# Substitutions in a minibinder against a phage tail tube assembly chaperone

The target, a phage tail tube assembly chaperone from Liquorilactobacillus nagelii or possibly one domain of it: MKILQKEFSSKSFEVKASNKNMRKAYKMQLVMAKAGDIEGKEPVLQIQQALDVTNQLVDFISSVLKLDDDQLEKLDDLESEKTIKIANHIILRLMGLTDQQIKESEEEQKKEEKK

The starting minibinder, 94 residues long: EKEMTLDERVDKKLEEIKEQQKELKEKSKEYKKLIEEVPKAFGGNPNPPEPFDKELKKKLLEAQQDFMAVLKKYFKQPLDITAEELELIEKRSQ

Predicted structure:
Amino acid sequence: MKILQKEFSSKSFEVKASNKNMRKAYKMQLVMAKAGDIEGKEPVLQIQQALDVTNQLVDFISSVLKLDDDQLEKLDDLESEKTIKIANHIILRLMGLTDQQIKESEEEQKKEEKK
Amino acid sequence: EKEMTLDERVDKKLEEIKEQQKELKEKSKEYKKLIEEVPKAFGGNPNPPEPFDKELKKKLLEAQQDFMAVLKKYFKQPLDITAEELELIEKRSQ
Repeated sequence: MKILQKEFSSKSFEVKASNKNMRKAYKMQLVMAKAGDIEGKEPVLQIQQALDVTNQLVDFISSVLKLDDDQLEKLDDLESEKTIKIANHIILRLMGLTDQQIKESEEEQKKEEKK
Repeated sequence: EKEMTLDERVDKKLEEIKEQQKELKEKSKEYKKLIEEVPKAFGGNPNPPEPFDKELKKKLLEAQQDFMAVLKKYFKQPLDITAEELELIEKRSQ
């Protein structure tokens, strides 16, 4: 499939819905879901986990899109919010959603947030 | 209108972190439950076959987007913590 991420390239990335990439996507979903499993007793641990999850998001994006060194530097310079959005888009595309379905879902979320 | 000491700034940020943990825990619990249904529905296979159940796929999309909205807030906090504040937080954690 073709995935476009303008932050890294004007050309689409070739991504296979391979068993390897599907396992990476499912593992990343589990990592993000477990991020909320922290007991609120140690704020330092929450900060450390946020950094660990961010590093795993970077590794996920880099490995699935097969980013080169210049593209990886661009990814490392992104805000965490954008990094999460990019990872989520890749996961949803691997699950079989189209760019249009993802866009419609994001527009629906913005209406509910009301800002 | 308010000028806060370092201790007061850290107290406020720790309180915000605790509030975010509660929301994140609730949403992650809902999301985790849904993503565990996918392997269960396909006999524990982490790579479900196509065609994927349209209704389960829709539920997963909605839960994923709801969770991502909360998760974005959660990861924004570390960027606003100064070195002084982090040092005090680490000290209090001992």

The site was mostly helical. The binder's first two helices lay against target residues Gln29 to Ala33, the loop that follows Ala35, the helix carrying Pro43, Gln46 and Ala50, and a later stretch that includes Ile84, Asn88 and Met95. All structures and outcomes here were computed, and none was confirmed by experiment.

Each design was compared with the baseline, the best design up to that point. Substitutions always refer to the binder.

## 1. Gln21Thr + Pro39Ile + Asp66Asn

In the first helix, Gln21 hydrogen-bonded to target Gln46. The loop residue Pro39 grazed target Tyr26, and Asp66 in the second helix hydrogen-bonded to target Gln109 while sitting near the like charge of target Glu112. The combination was computed to be unfavorable. No reliable placement emerged, and although threonine may be too short to reach Gln46, any of the three could have been responsible.

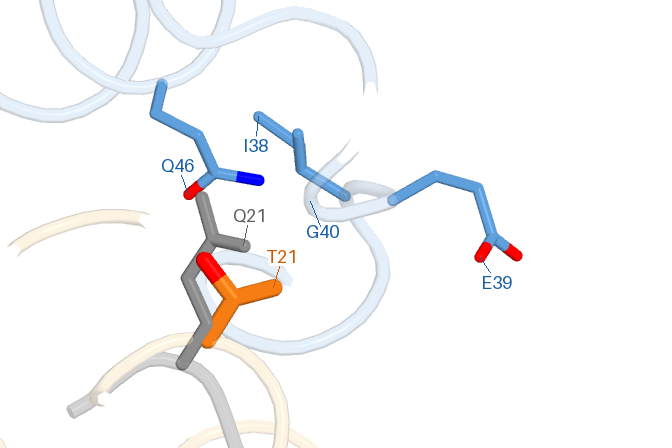
Gln21Thr near target Ile38 and Gln46, with the old side chain gray, the new one orange and target residues blue. In every panel, a dashed line is a polar contact in that particular model; some don't hold up in repeat predictions, and the text doesn't count them.

## 2. Tyr31Leu + Leu61Asn + Lys72His

Tyr31, in the first helix, hydrogen-bonded to target Gln29 and rested on Ala33. In the second, Leu61 lay against target Leu92, Leu97 and Ser105, and Lys72 against target Glu81 and Ile84. Computed binding went down, and the binding mode became uncertain. Removing the tyrosine hydroxyl and putting a polar amide among leucines were both plausible costs.

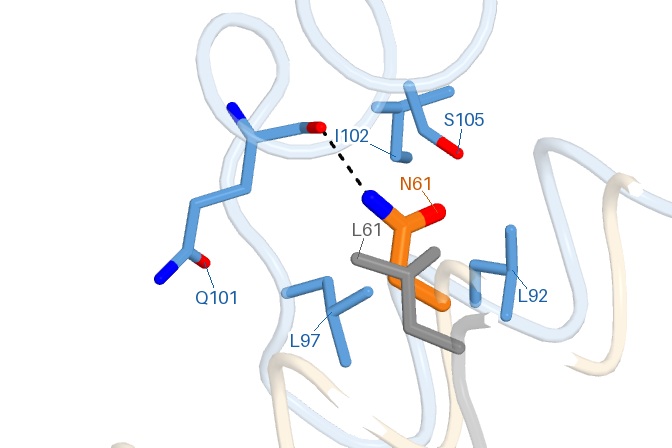
Leu61Asn beside target Leu92, Leu97 and Ser105.

## 3. Tyr31Arg + Glu36Val + Pro39Ser

Alongside Tyr31, with its contacts to target Gln29 and Ala33, this design changed Glu36 and Pro39, which only brushed target Tyr26. The predicted effect was negative, with no trustworthy arrangement of the chains. I would suspect the loss of the ring, since Tyr31 was the most engaged of the three.

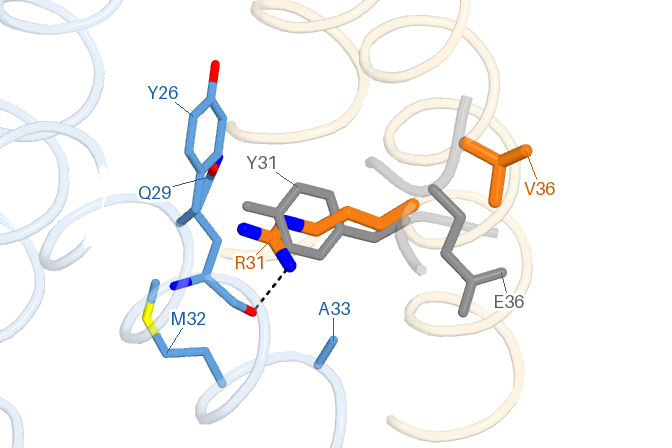
Tyr31Arg and Glu36Val with target Tyr26, Gln29 and Ala33.

## 4. Leu24Glu

Leu24, in the first helix, covered target Gly36. Glutamate here was predicted to impair binding and left the complex poorly defined. A carboxylate probably suited this spot badly, being costly to bury and close in sequence position to the target's acidic Asp37 if it faced Gly36.

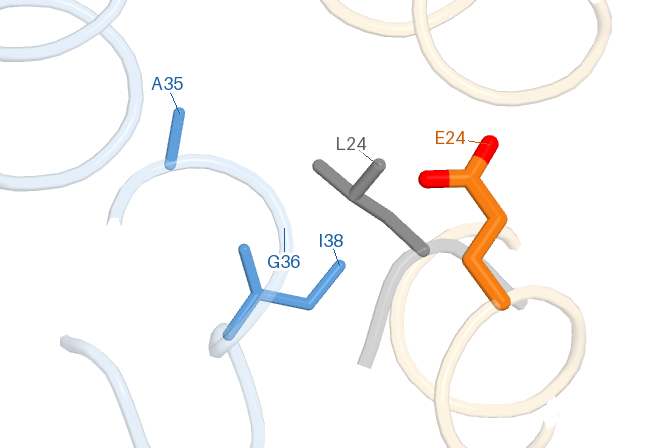
Leu24Glu next to target Ala35, Gly36 and Ile38.

## 5. Leu24Ile + Phe67Pro + Leu71Trp

Leu24 touched target Gly36, while Phe67 and Leu71 in the second helix both met target Met32, with Phe67 also reaching Ala33. Together the substitutions were predicted to be harmful, and the binder could not be placed with confidence. A proline within a helix was the obvious suspect, so this said little about tryptophan at 71.

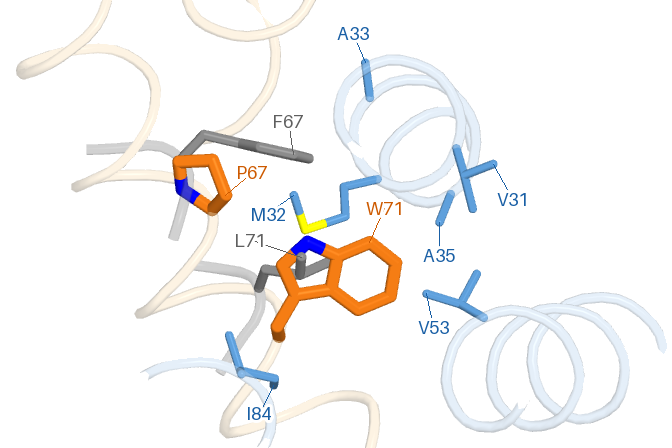
Leu71Trp and Phe67Pro around target Met32, Ala33 and Ile84.

## 6. Ile35Phe + Tyr74Leu + Phe75Trp

Ile35 in the first helix contacted target Gln29 and Leu30. Late in the second helix, Tyr74 leaned on target Gln46, and Phe75 on target Ala50, Val53 and Ile84. The set was computed to be unfavorable. Larger rings at 35 and 75 may have crowded the interface, but there was no dependable structure to check.

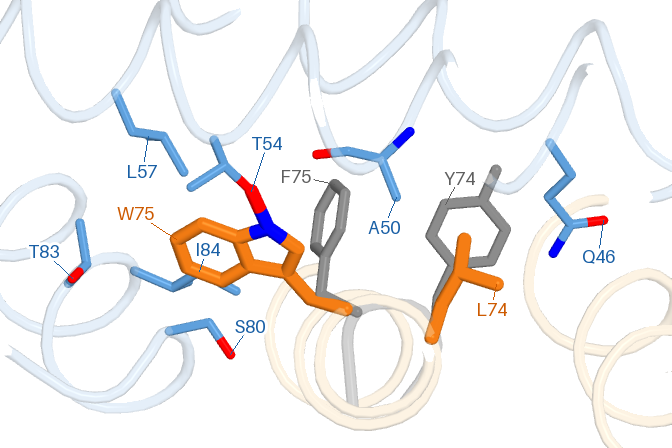
Phe75Trp and Tyr74Leu near target Gln46, Ala50 and Ile84.

## 7. Ser28Pro + Tyr74Phe + Leu86Asp

Ser28 in the first helix sat against target Ala33 and Tyr74 against target Gln46, while Leu86 in the third helix skimmed target Ile47. Computed binding fell, and the docking was uncertain. The helical proline or the new charge near Ile47 seemed likelier causes than the missing hydroxyl.

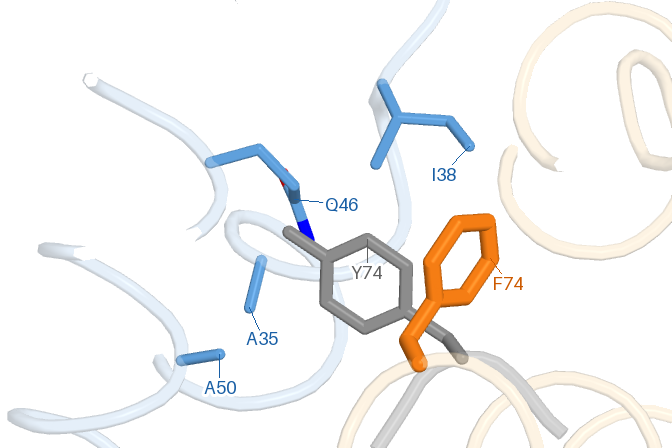
Tyr74Phe with target Ala35, Ile38, Gln46 and Ala50.

## 8. Gln21Arg

Gln21 both packed against and hydrogen-bonded to target Gln46. Arginine left computed binding about level and was not kept. It retained that hydrogen bond and reached target Ile38, touching it and bonding to its backbone. Meanwhile binder Lys57 lost its bond to the backbone of target Gly96, which may have offset any gain.

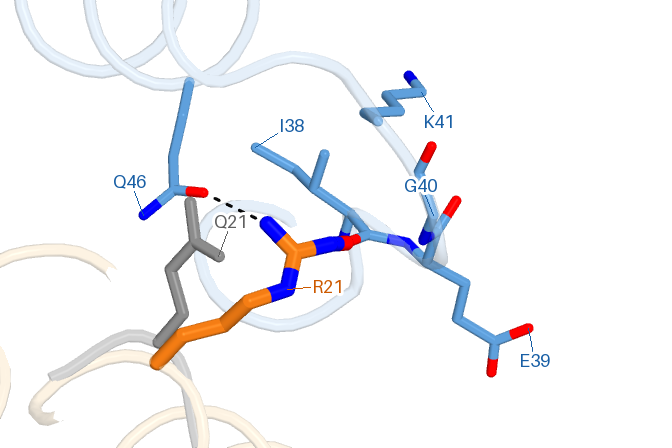
Gln21Arg between target Ile38 and Gln46.

## 9. Lys57Leu

Early in the second helix, Lys57 bonded to the backbone of target Gly96 and touched Leu97. The substitution was predicted to be roughly harmless, and the baseline stayed. This hinted that the lysine's bond was dispensable, though the modelled complex was too uncertain to confirm it.

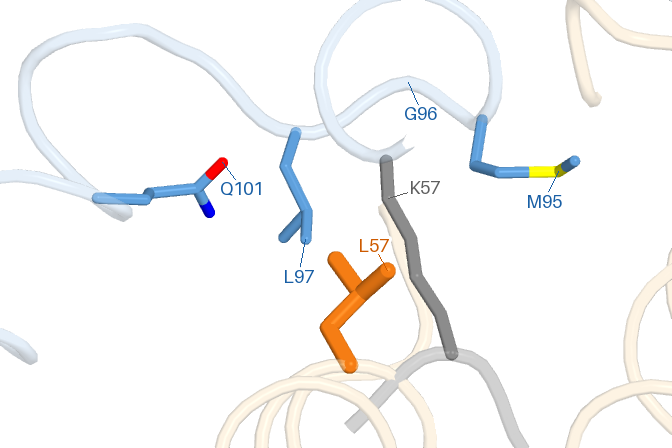
Lys57Leu beside target Met95, Gly96 and Leu97.

## 10. Lys72Gly + Phe75Val + Ile89Trp

Lys72 contacted target Glu81 and Ile84, Phe75 spanned target Ala50, Val53 and Ile84, and Ile89 in the third helix just reached target Pro43 and Val44. The predicted effect was neutral, so none was retained. Gly72 made little contact and Val75 kept only Ala50, but Trp89 settled against target Pro43 and Gln46, and binder Leu86 joined it at Pro43, which binder Leu14 left. Gains and losses may have cancelled.

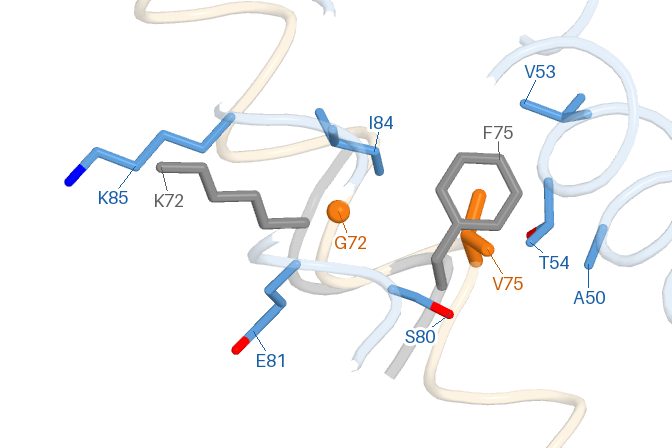
Phe75Val and Lys72Gly facing target Ala50, Val53, Glu81 and Ile84.

## 11. Tyr31Asp

This time Tyr31, the partner of target Gln29 and Ala33, was changed alone. Aspartate was predicted to impair binding and gave no credible complex. It presumably could neither cover Ala33 nor reach Gln29 as tyrosine did. The leucine and arginine designs were consistent with a need for tyrosine, though both carried other substitutions.

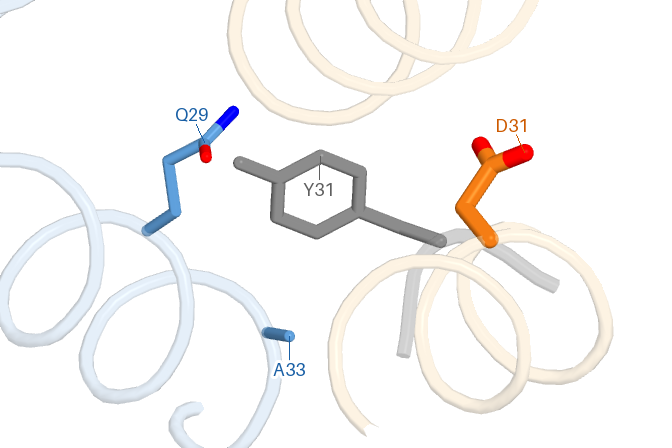
Tyr31Asp opposite target Gln29 and Ala33.

## 12. Gln65Leu

Gln65, midway along the second helix, hydrogen-bonded to target Asn88 and Ser105 and touched Gln109. With leucine, computed binding hardly moved, and the glutamine stayed. Its bonds may have contributed little, but the new structure was too doubtful to show why.

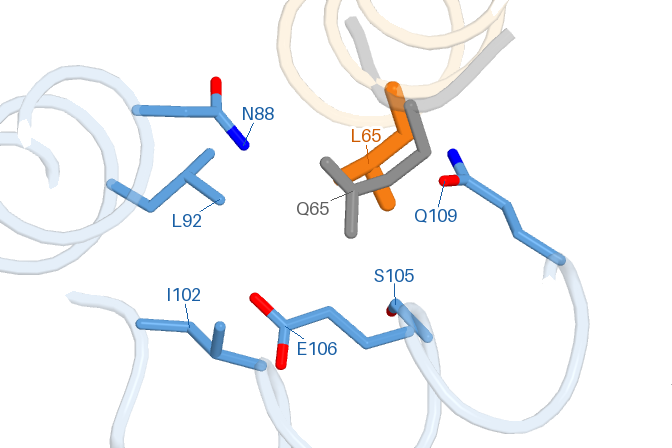
Gln65Leu among target Asn88, Ser105 and Gln109.

## 13. Leu71Phe

Leu71 packed only against target Met32. The predicted effect of phenylalanine was positive, and this design became the baseline. The ring kept Met32 and added target Ile84, probably filling nonpolar space between two target helices that leucine had left open. Elsewhere, binder Lys57 shifted its backbone bond from target Gly96 to Met95.

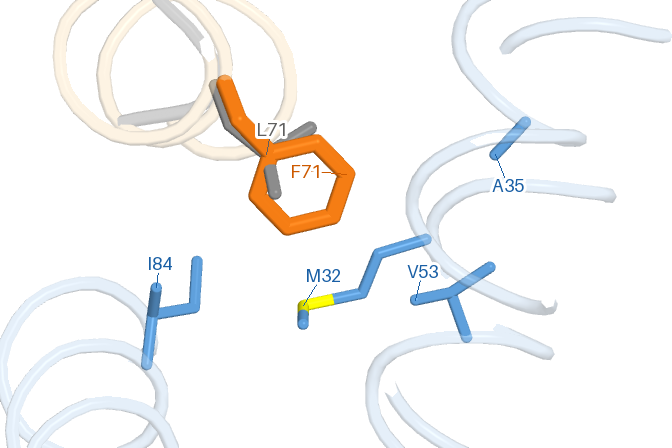
Leu71Phe with target Met32, Val53 and Ile84.

## 14. Asp7Arg

Asp7, early in the first helix, had no lasting contact with the target. Reversing its charge made no real difference to computed binding, and it was not carried forward. Arginine made no lasting contact either, which likely explains the indifference.

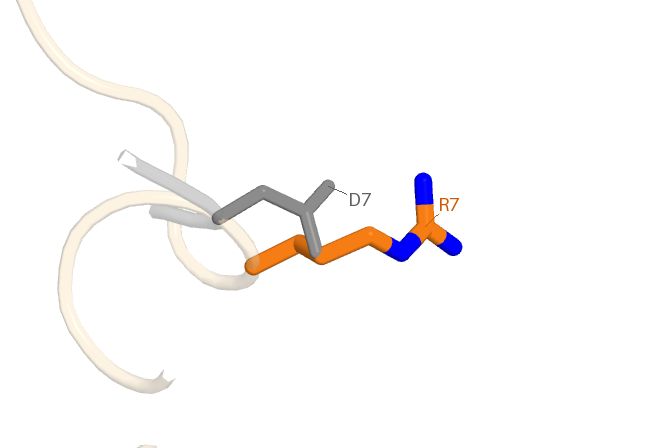
Asp7Arg, with no target residue close enough to draw.

## 15. Ile17Met + Pro49Gln + Phe75Met

Ile17 in the first helix grazed target Gln46, and the loop residue Pro49 had no steady partner. Phe75 now lay on target Ala35, Ala50 and Val53. Computed binding went up by a large margin, and all three entered the baseline.

Met17 reached target Pro43, Gln46 and Ile47, while Met75 contacted target Ala50, Val53 and Ile84. Binder Tyr74 and Leu79 also picked up target Gln46 and Ala50, respectively, and Gln49 made no steady contact. Long, flexible methionines may have followed this surface better than branched or rigid side chains, but no substitution could be credited individually.

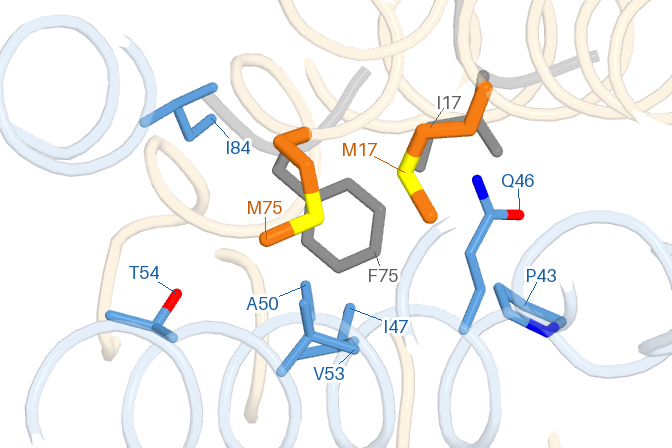
Phe75Met and Ile17Met along target Pro43, Gln46, Ile47, Ala50, Val53 and Ile84.

## 16. Gln21Arg

In the new baseline, Gln21 touched target Ile38 and bonded to its backbone. Arginine was again computed to be neutral and was set aside. It bonded to the backbones of target Gly36, Ile38 and Gly40, while binder Leu24 lost Gly36. Extra bonds to a loop may have only repaid the cost of desolvating and ordering the arginine.

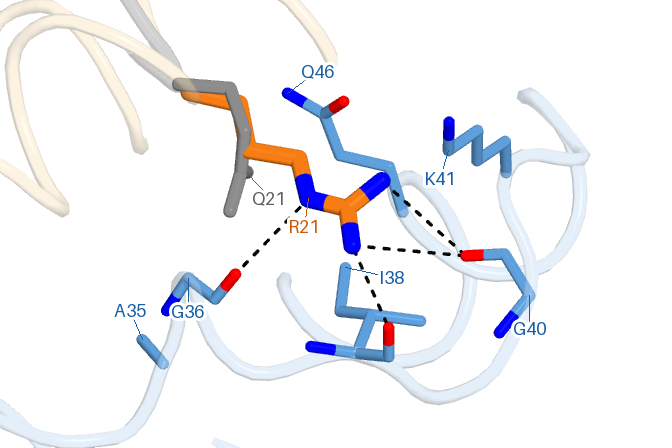
Gln21Arg beside target Gly36, Ile38, Gly40 and Gln46.

## 17. Gln21Arg + Phe52Leu + Leu60Tyr

Gln21 again started from its contact with target Ile38. The loop residue Phe52 had no steady target partner, and Leu60 in the second helix rested on target Met95. The three were predicted to improve binding and were kept.

Arg21 made the same backbone bonds as in design 16, and Leu52 stayed clear of the target. Tyr60 hydrogen-bonded to target Gln29, while binder Val38 took up contact with Met95. Since arginine alone had been neutral, the gain probably required one or both of the other substitutions. Tyr60 was the natural candidate, although it was never tested alone.

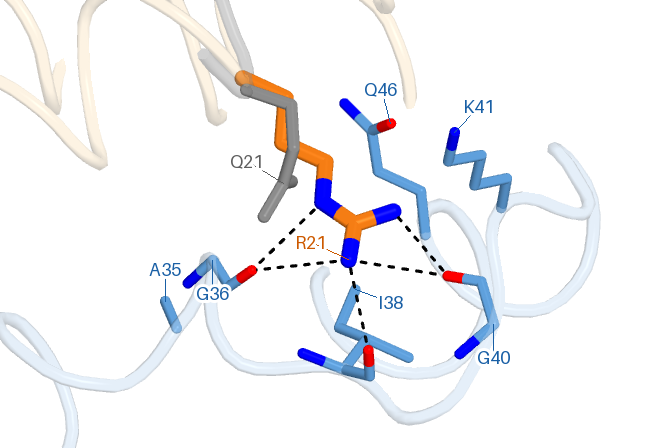
Gln21Arg with target Gly36, Ile38, Gly40 and Gln46.

## The resulting binder

Design 17 was the best overall, with a confidently modelled interface and far better predicted binding than the start. It carried Ile17Met + Gln21Arg + Pro49Gln + Phe52Leu + Leu60Tyr + Leu71Phe + Phe75Met.

Its sequence: EKEMTLDERVDKKLEEMKEQRKELKEKSKEYKKLIEEVPKAFGGNPNPQEPLDKELKKKYLEAQQDFMAVFKKYMKQPLDITAEELELIEKRSQ

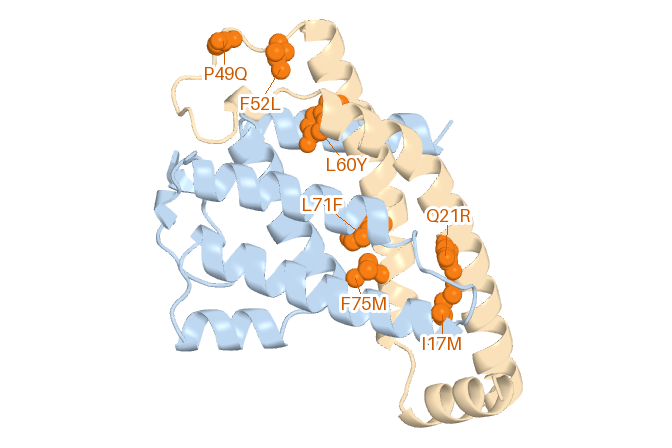
The whole final complex, with the target pale blue, the binder pale orange and side chains that differ from the start as orange spheres.

## What the predictions favor

The predictions favor hydrophobic coverage of target Met32, Ala33, Ala50, Val53 and Ile84, supplied by binder Phe67, Met68, Phe71 and Met75. Phenylalanine at 71 was the only gain traced to a single substitution. A long nonpolar side chain at binder position 17 appears to suit target Pro43 and Ile47, though the evidence for both new methionines came from one combined design.

At target Gln29, they favor keeping binder Tyr31, with its ring and hydroxyl, and tentatively adding Tyr60. Arginine at binder position 21 can bond to the target loop's backbone but brought no predicted gain alone. Binder positions 7, 57 and 65 seemed tolerant, the latter two on uncertain structures.

The clearest things to avoid are acidic residues at binder positions 24 and 31. Prolines within the contacting helices and a polar residue at 61 also look risky, though they were only tried alongside other substitutions.